# Reading a nanobody's interface with a histidine kinase

The starting design is a nanobody that sits against a helical, largely nonpolar surface of a histidine kinase from Paracoccus yeei.

Target sequence: MNIQTNEPRSFADASLHVILADLQCKAAHIDALARAIENMLLSKSPDHMIIAGVASAIVMLTSDMDKEFDKIESPEGGAA

Starting nanobody: DVQLVESGGGLVQPGGSLRLSCAASGDIFILIVMGWYRQAPGKQRELVATITTQGDTNYADSVKGRFTISRDNAKNTVYLQMNSLRPEDTAVYYCNADVFDIELGFLDYWGQGTLVTVSS

Structure prediction before any mutation:
Amino acid sequence: MNIQTNEPRSFADASLHVILADLQCKAAHIDALARAIENMLLSKSPDHMIIAGVASAIVMLTSDMDKEFDKIESPEGGAA
Amino acid sequence: DVQLVESGGGLVQPGGSLRLSCAASGDIFILIVMGWYRQAPGKQRELVATITTQGDTNYADSVKGRFTISRDNAKNTVYLQMNSLRPEDTAVYYCNADVFDIELGFLDYWGQGTLVTVSS
Repeated sequence: MNIQTNEPRSFADASLHVILADLQCKAAHIDALARAIENMLLSKSPDHMIIAGVASAIVMLTSDMDKEFDKIESPEGGAA
Repeated sequence: DVQLVESGGGLVQPGGSLRLSCAASGDIFILIVMGWYRQAPGKQRELVATITTQGDTNYADSVKGRFTISRDNAKNTVYLQMNSLRPEDTAVYYCNADVFDIELGFLDYWGQGTLVTVSS
């Protein structure tokens, strides 16, 4: 999902909008998952396996975000 | 919606081995935990094994050392390797996925089950 201007400044600018949208989506999911952990820990019957699963999913999302940041560093094919 | 398709069940002699598979497809939410449960005739459904996306596992005491759960994140598939099977392992085995949707919260899905019969 891209928001484009009438005057793209470079090829990298168009790709940047896609990367930033993906990062924002992942951040929203991490926020929701972290709040779910907090709520479960405050409950009377915390489910330890679900809490571990949520934490595991957060780790995966942050790793994916790190890879998205790598795309900003190397937008044209990954020579680092 | 998520669809879970189990395979690999069947008839096996005591001491034998089977490998169950469960492939998740459809509109994939954030996977939290996947796992296997089983239900023998006249008994309650019980946990067998669970696994997180980072590979953290949990096993029922009755299967520790004999069963191994694993996953292939690229295929959204989990496996249950069942070794040293015993007649008391006879049951319908169900795949389960606990997922998270940002709008709906936690949801869980179940497969249709695959029958494992351990008999001489």

Numbering runs sequentially along each chain, not by an antibody scheme. The binder's CDR1 touches target H29, M49, I50, G53 and V54. CDR2 lies against target M49, V59 and M60 and hydrogen-bonds to S56, while CDR3 covers target A28, H29, A32, L33, A36, M40, I50 and V54.

All structures and outcomes here are computed, with no experimental confirmation. Each round changes binder residues in the template, the best design so far.

## Round 1

In CDR2, T50 rests on target M49, and D56 grazes target M49 and S56. Would T50->W with D56->S bind better or worse?

Result: Better, by prediction, and this becomes the template. W50 reaches target A52 as well as M49, while the binder's new serine makes no lasting contact. The broad indole may cover more nonpolar surface, though neither change is tested alone.

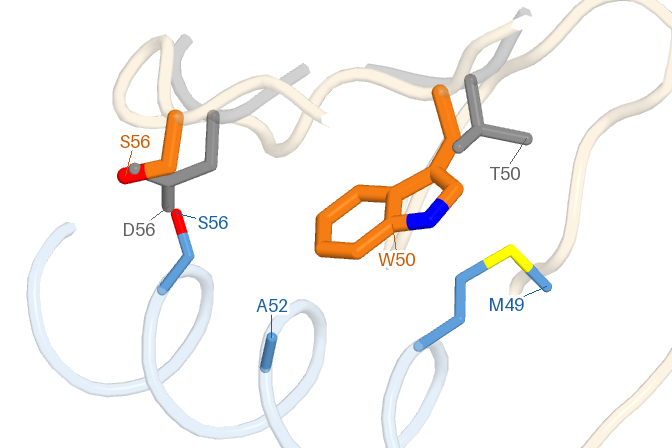
T50->W and D56->S near target M49, A52 and S56, with old side chains gray, new ones orange and target residues blue. Throughout, dashed lines are the polar contacts of just the one model drawn; the text counts only contacts that most of the models share.

## Round 2

L31 skims target A57, Q54 meets target S56 and V59, and I102 lies on target A28 and H29. Would dropping L31->R, Q54->E and I102->L mean missing a better binder?

Result: No, predicted binding is about the same, so the template stays. All three keep their contacts. The bond from 54 to target S56 uses the binder's backbone, which may explain the tolerance.

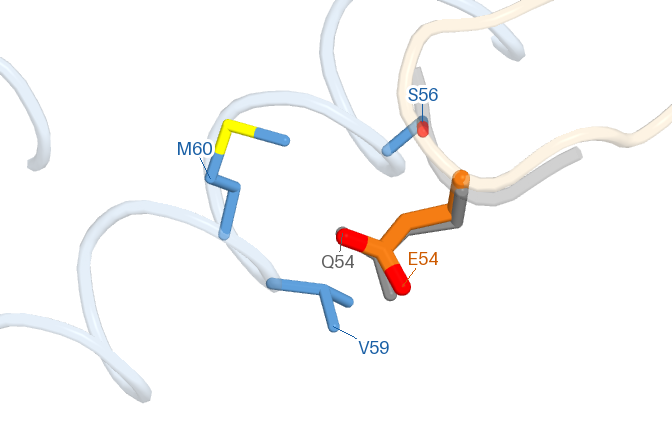
Q54->E beside target S56, V59 and M60.

## Round 3

In CDR1, I30 touches target H29, and I32 covers target G53 and V54. Would you keep I30->F with I32->L?

Result: Drop it; predicted binding suffers. F30 adds target L61 and L32 keeps its partners, but binder T53 loses target M60 and binder I102 loses target A28. The new shapes may shift neighboring loops.

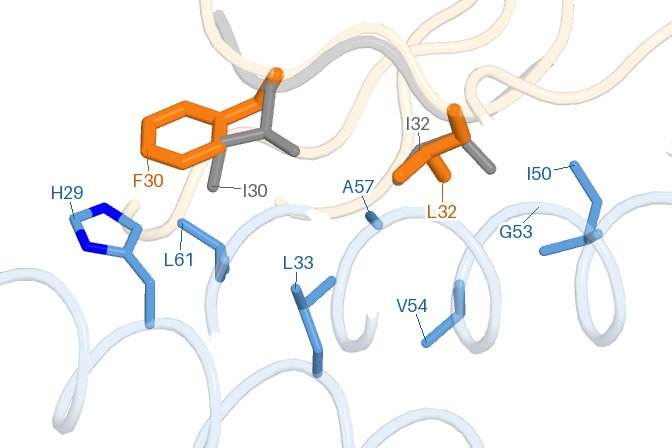
I30->F and I32->L near target H29, G53, V54 and L61.

## Round 4

W50 covers target M49 and A52. T53 and Q54 hydrogen-bond to target S56 and touch M60 and V59, respectively. Verdict on W50->T, T53->L and Q54->R?

Result: Strongly detrimental in the prediction, with no reliable pose. Losing the indole while enlarging two nearby side chains could spoil CDR2's fit.

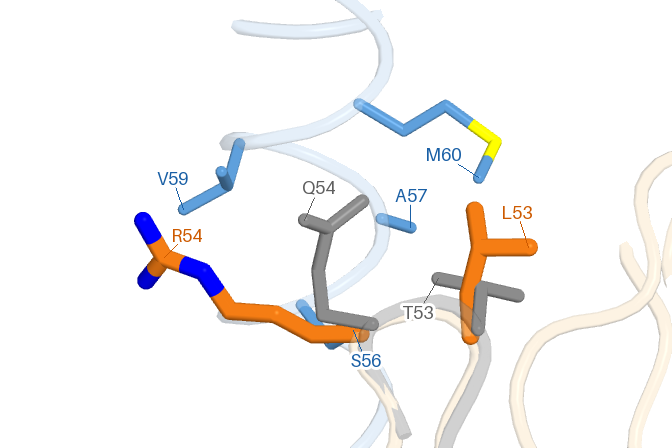
T53->L and Q54->R laid onto the template's pose, near target S56, V59 and M60.

## Round 5

V33 touches target M49, while T52 sits on target A52 and G53 and hydrogen-bonds to S56. Is V33->L with T52->I better or worse?

Result: Far worse, as modelled. L33 gains target I50, but binder positions 52 and 53 both lose side-chain bonds to target S56. Isoleucine has no hydroxyl, a plausible cause.

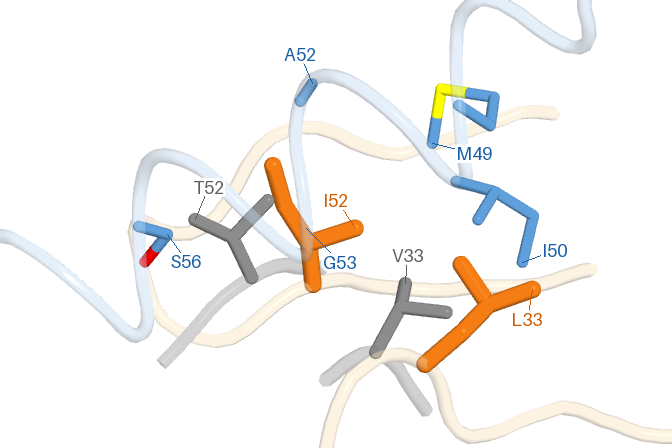
V33->L and T52->I near target M49, I50, G53 and S56.

## Round 6

I30 contacts target H29, and T52 lies against target A52, G53 and S56. Would skipping I30->M with T52->Y forfeit a better binder?

Result: No, predicted binding falls sharply, and no convincing pose emerges. Tyrosine has a hydroxyl, but its ring is probably too large for this close approach to the helix.

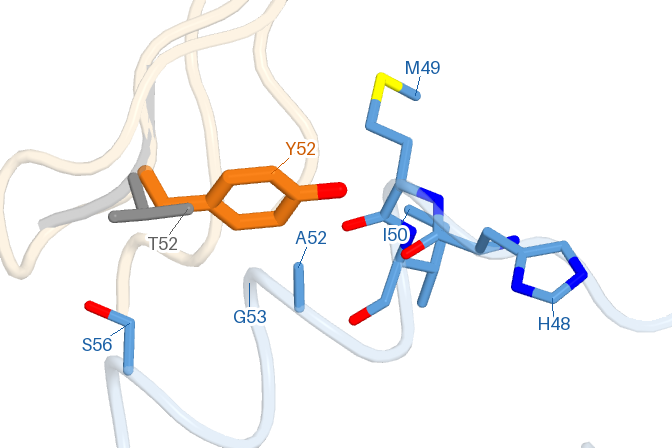
T52->Y laid onto the template's pose, near target A52, G53 and S56.

## Round 7

L31 brushes target A57. In CDR3, F100 covers target A32 and L33, and F106 spans target A36, M40, I50 and V54. Keep or drop L31->I, F100->L and F106->S?

Result: Drop it; predicted binding is far weaker and the pose uncertain. Removing two aromatic rings together may leave too little nonpolar cover.

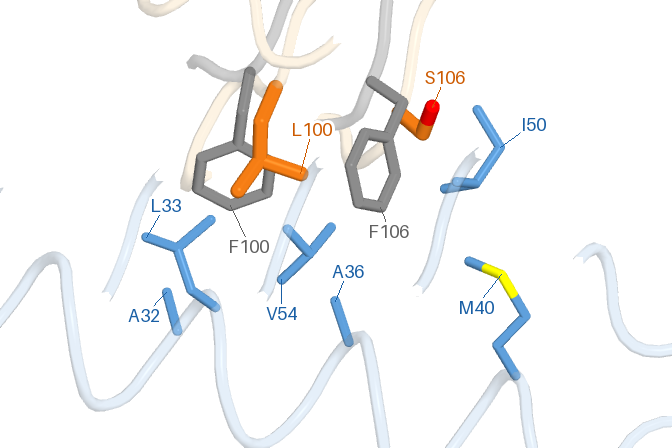
F100->L and F106->S near target A32, L33, A36, M40, I50 and V54.

## Round 8

V33 rests on target M49, and T52 hydrogen-bonds to target S56. What is the verdict on V33->T with T52->L?

Result: Predicted to be very detrimental. T33 only grazes the target. L52 still touches target A52, G53 and S56, but the side-chain bonds from binder 52 and 53 vanish again, suggesting that packing cannot replace threonine's hydroxyl.

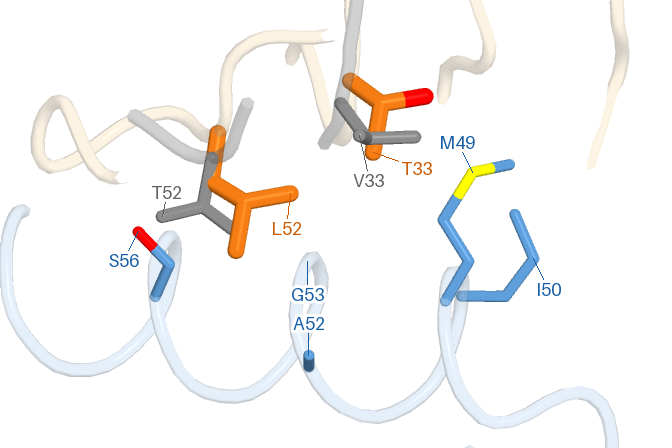
V33->T and T52->L near target M49, A52, G53 and S56.

## Round 9

W50 lies on target M49 and A52, T53 on target S56 and M60, and F100 on target A32 and L33. Would W50->M, T53->S and F100->Y help or hurt?

Result: They hurt predicted binding. M50 loses target A52, S53 makes only faint contact, and Y100 trades target A32 for H29. Thinner CDR2 packing may outweigh gains elsewhere.

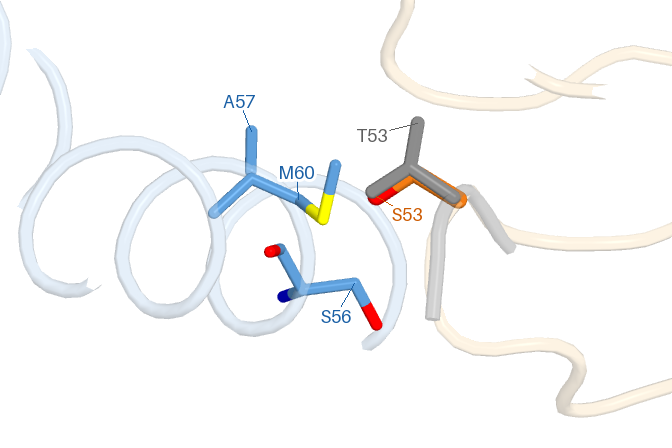
T53->S beside target S56, A57 and M60.

## Round 10

T52 bonds to target S56, and F106 covers target A36, M40, I50 and V54. Would discarding T52->D with F106->T lose a better binder?

Result: No, the variant is predicted to be much worse and finds no dependable pose. Burying aspartate's charge against the helix is probably costly, and CDR3 loses nonpolar surface too.

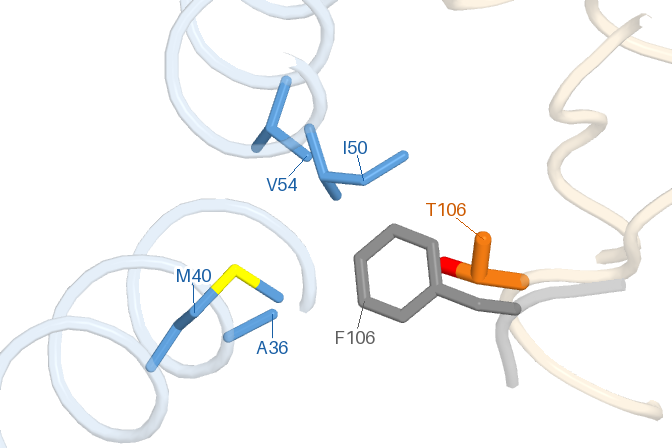
F106->T laid onto the template's pose, near target A36, M40, I50 and V54.

## Round 11

W50 touches target M49 and A52, while T53 and Q54 hold target S56. Would you keep W50->T, T53->R and Q54->G?

Result: Drop it; modelled binding declines steeply, without a trustworthy pose. A lost indole, a bulky charge and a flexible glycine could each unsettle CDR2.

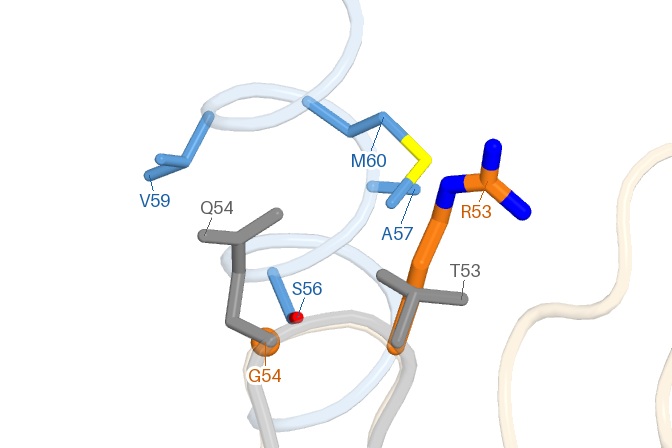
T53->R and Q54->G laid onto the template's pose, near target S56, V59 and M60.

## Round 12

I32 sits on target G53 and V54. T53 touches target M60 and bonds to S56 through backbone and side chain. Verdict on I32->M with T53->A?

Result: Detrimental, by prediction. M32 adds target I50, while A53 keeps the backbone bond and M60 contact but loses the side-chain bond. Both positions give up beta-branching, which may loosen the fit.

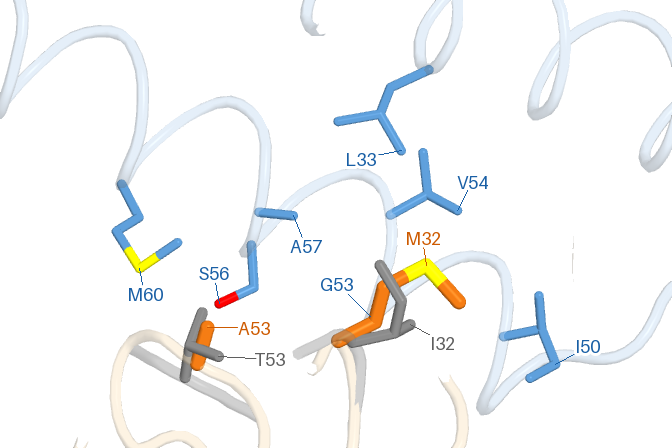
I32->M and T53->A near target I50, G53, V54, S56 and M60.

## Round 13

I30 meets target H29, and T53 meets target S56 and M60. Does I30->V with T53->V bind better or worse?

Result: Better in the prediction, making this the new template. V30 retains target H29. V53 keeps the backbone bond and packs against target S56 and M60. The hydroxyl at 53 is therefore dispensable here, and a compact branched shape may matter more.

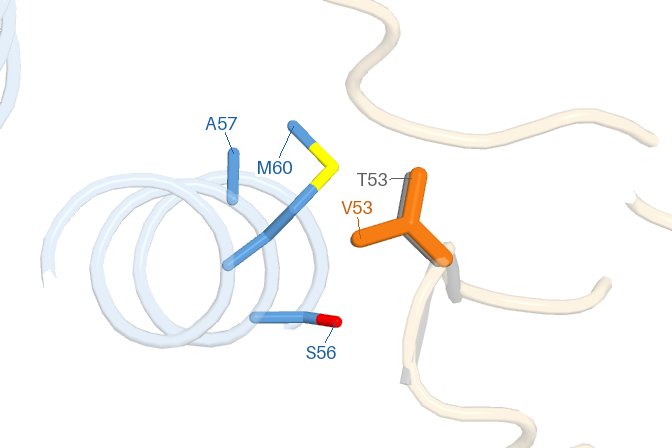
T53->V beside target S56, A57 and M60.

## Round 14

I32 covers target G53 and V54, and V53 lies on target S56 and M60. Would passing over I32->Y with V53->T miss an improvement?

Result: No, predicted binding drops heavily and the pose is unreliable. Threonine at 53 was accommodated earlier, so the likelier cause is tyrosine crowding the target helix.

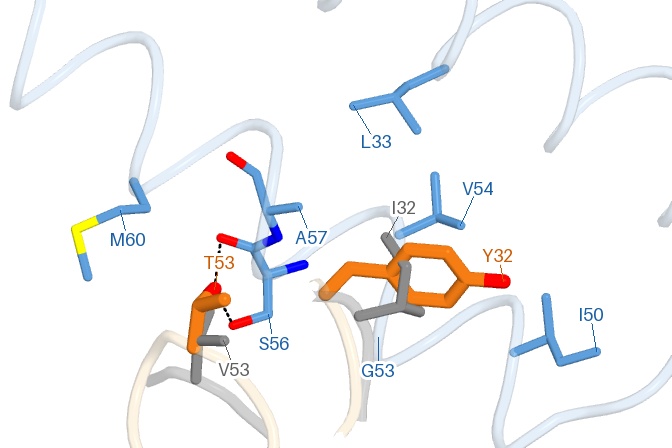
I32->Y and V53->T near target G53, V54, S56 and M60.

## Round 15

W50 contacts target M49 and A52, and V53 contacts target S56 and M60. Keep or drop W50->T with V53->L?

Result: Drop it; it is predicted to bind far worse, with no settled pose. The starting design docked with T50, so leucine's bulk at 53 probably contributes.

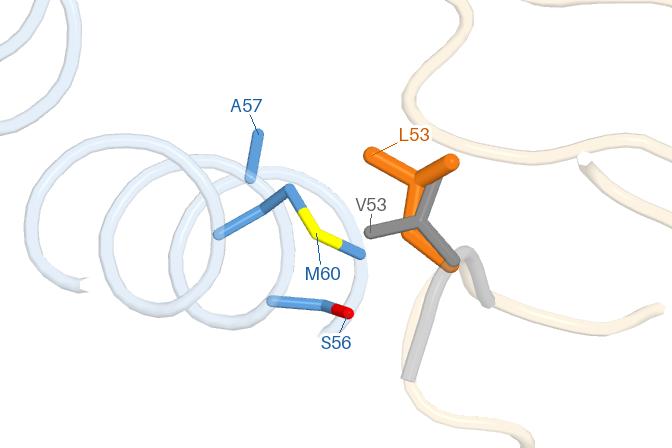
V53->L beside target S56, A57 and M60.

## Round 16

L31 grazes target A57, and F106 now touches target A36, I50 and V54. Verdict on L31->V with F106->P?

Result: Neutral in the prediction, so the template stays. V31 has no persistent contact and P106 retains only target I50, but binder F29 gains target H29 and L61. The ring at 106 appears replaceable, perhaps because CDR1 compensates.

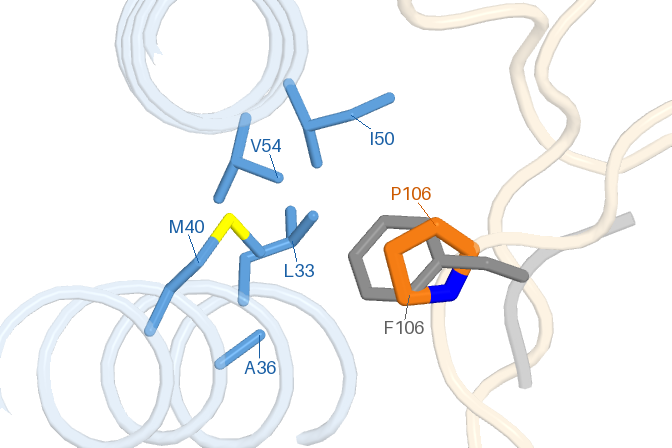
F106->P near target A36, I50 and V54.

## Round 17

I32 rests against target G53 and V54, and V53 against target S56 and M60. Is I32->L with V53->R better or worse?

Result: Much worse, as computed, with no credible pose. Arginine likely overfills a site suited to compact residues, and leucine may fit poorly at 32.

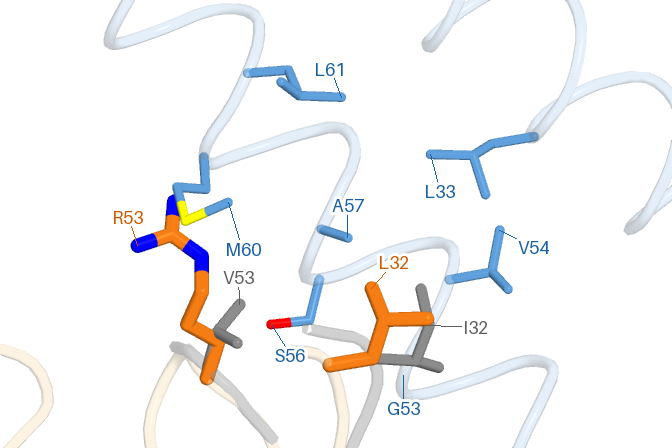
I32->L and V53->R laid onto the template's pose, near target G53, V54, S56 and M60.

## Round 18

I32 touches target G53 and V54, D98 touches target I50, and F106 touches target A36, I50 and V54. Would dropping I32->V, D98->K and F106->I mean missing a better binder?

Result: Yes, predicted binding improves, and this becomes the template. V32 keeps its partners, K98 reaches target M49 as well as I50, and I106 retains only I50. Binder F29 gains target C25 and H29. Smaller side chains may let the loops settle while lysine's long stem adds packing, but no change earns individual credit.

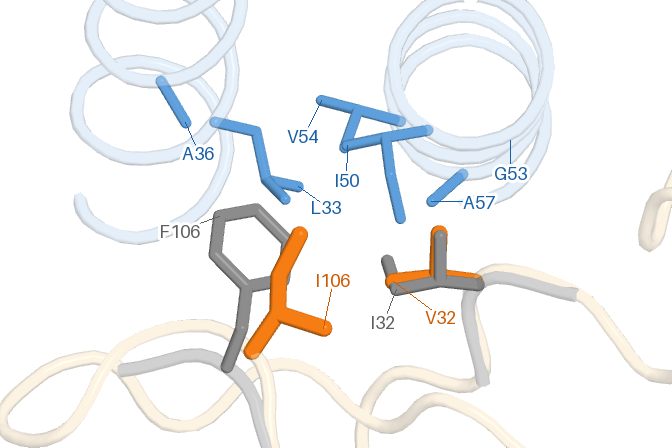
I32->V and F106->I near target A36, I50, G53 and V54.

## Round 19

V32 lies on target G53 and V54, T52 bonds to target S56, and I102 covers target A28, H29 and A32. Would you keep V32->L, T52->R and I102->G?

Result: Drop it; predicted binding is far poorer and no clear pose appears. Two larger residues probably crowd target G53, while glycine removes CDR3 packing.

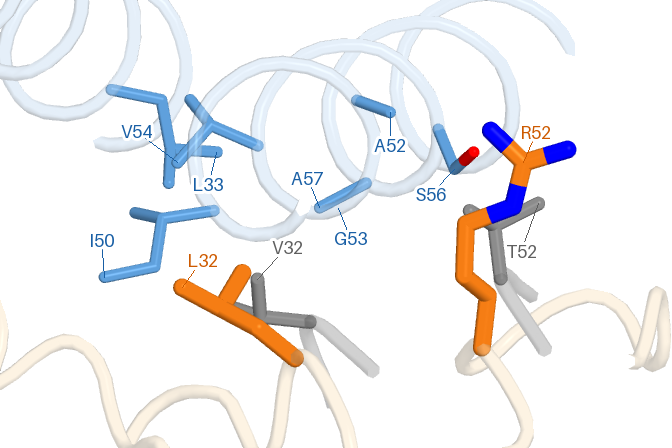
V32->L and T52->R near target A52, G53, V54 and S56.

## What this target wants

The best design comes from round 18 and carries I30->V, I32->V, T50->W, T53->V, D56->S, D98->K and F106->I. It is predicted to bind far better than the start, with a confidently modelled interface.

Final nanobody: DVQLVESGGGLVQPGGSLRLSCAASGDIFVLVVMGWYRQAPGKQRELVAWITVQGSTNYADSVKGRFTISRDNAKNTVYLQMNSLRPEDTAVYYCNAKVFDIELGILDYWGQGTLVTVSS

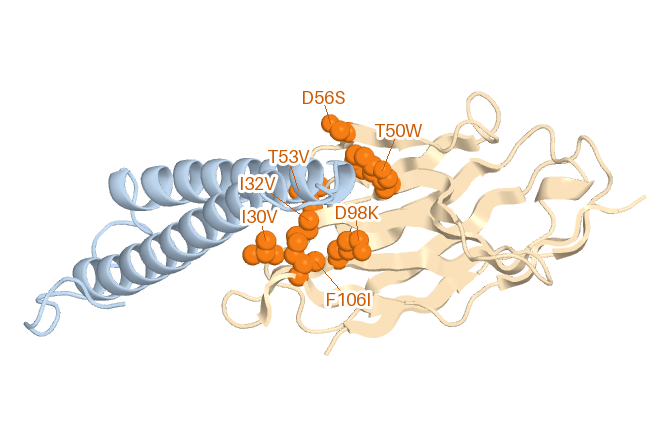
The final complex, with the target pale blue, the binder pale orange and side chains that differ from the start as orange spheres.

The predictions favor compact, beta-branched binder residues around target G53 and S56: valine at 32 and 53, and threonine at 52 with its hydrogen bond. The backbones of 53 and 54 also bond to target S56.

Around this center they favor nonpolar cover. Binder W50, V33, K98 and I106 share target M49 and I50, while F29, V30, F100 and I102 cover the patch around target H29. Positions 31, 54 and 106 tolerate some variation.

They disfavor replacing T52, enlarging 32 or 53, and giving up W50 or F100, although each of these lessons rests on changes made in combination.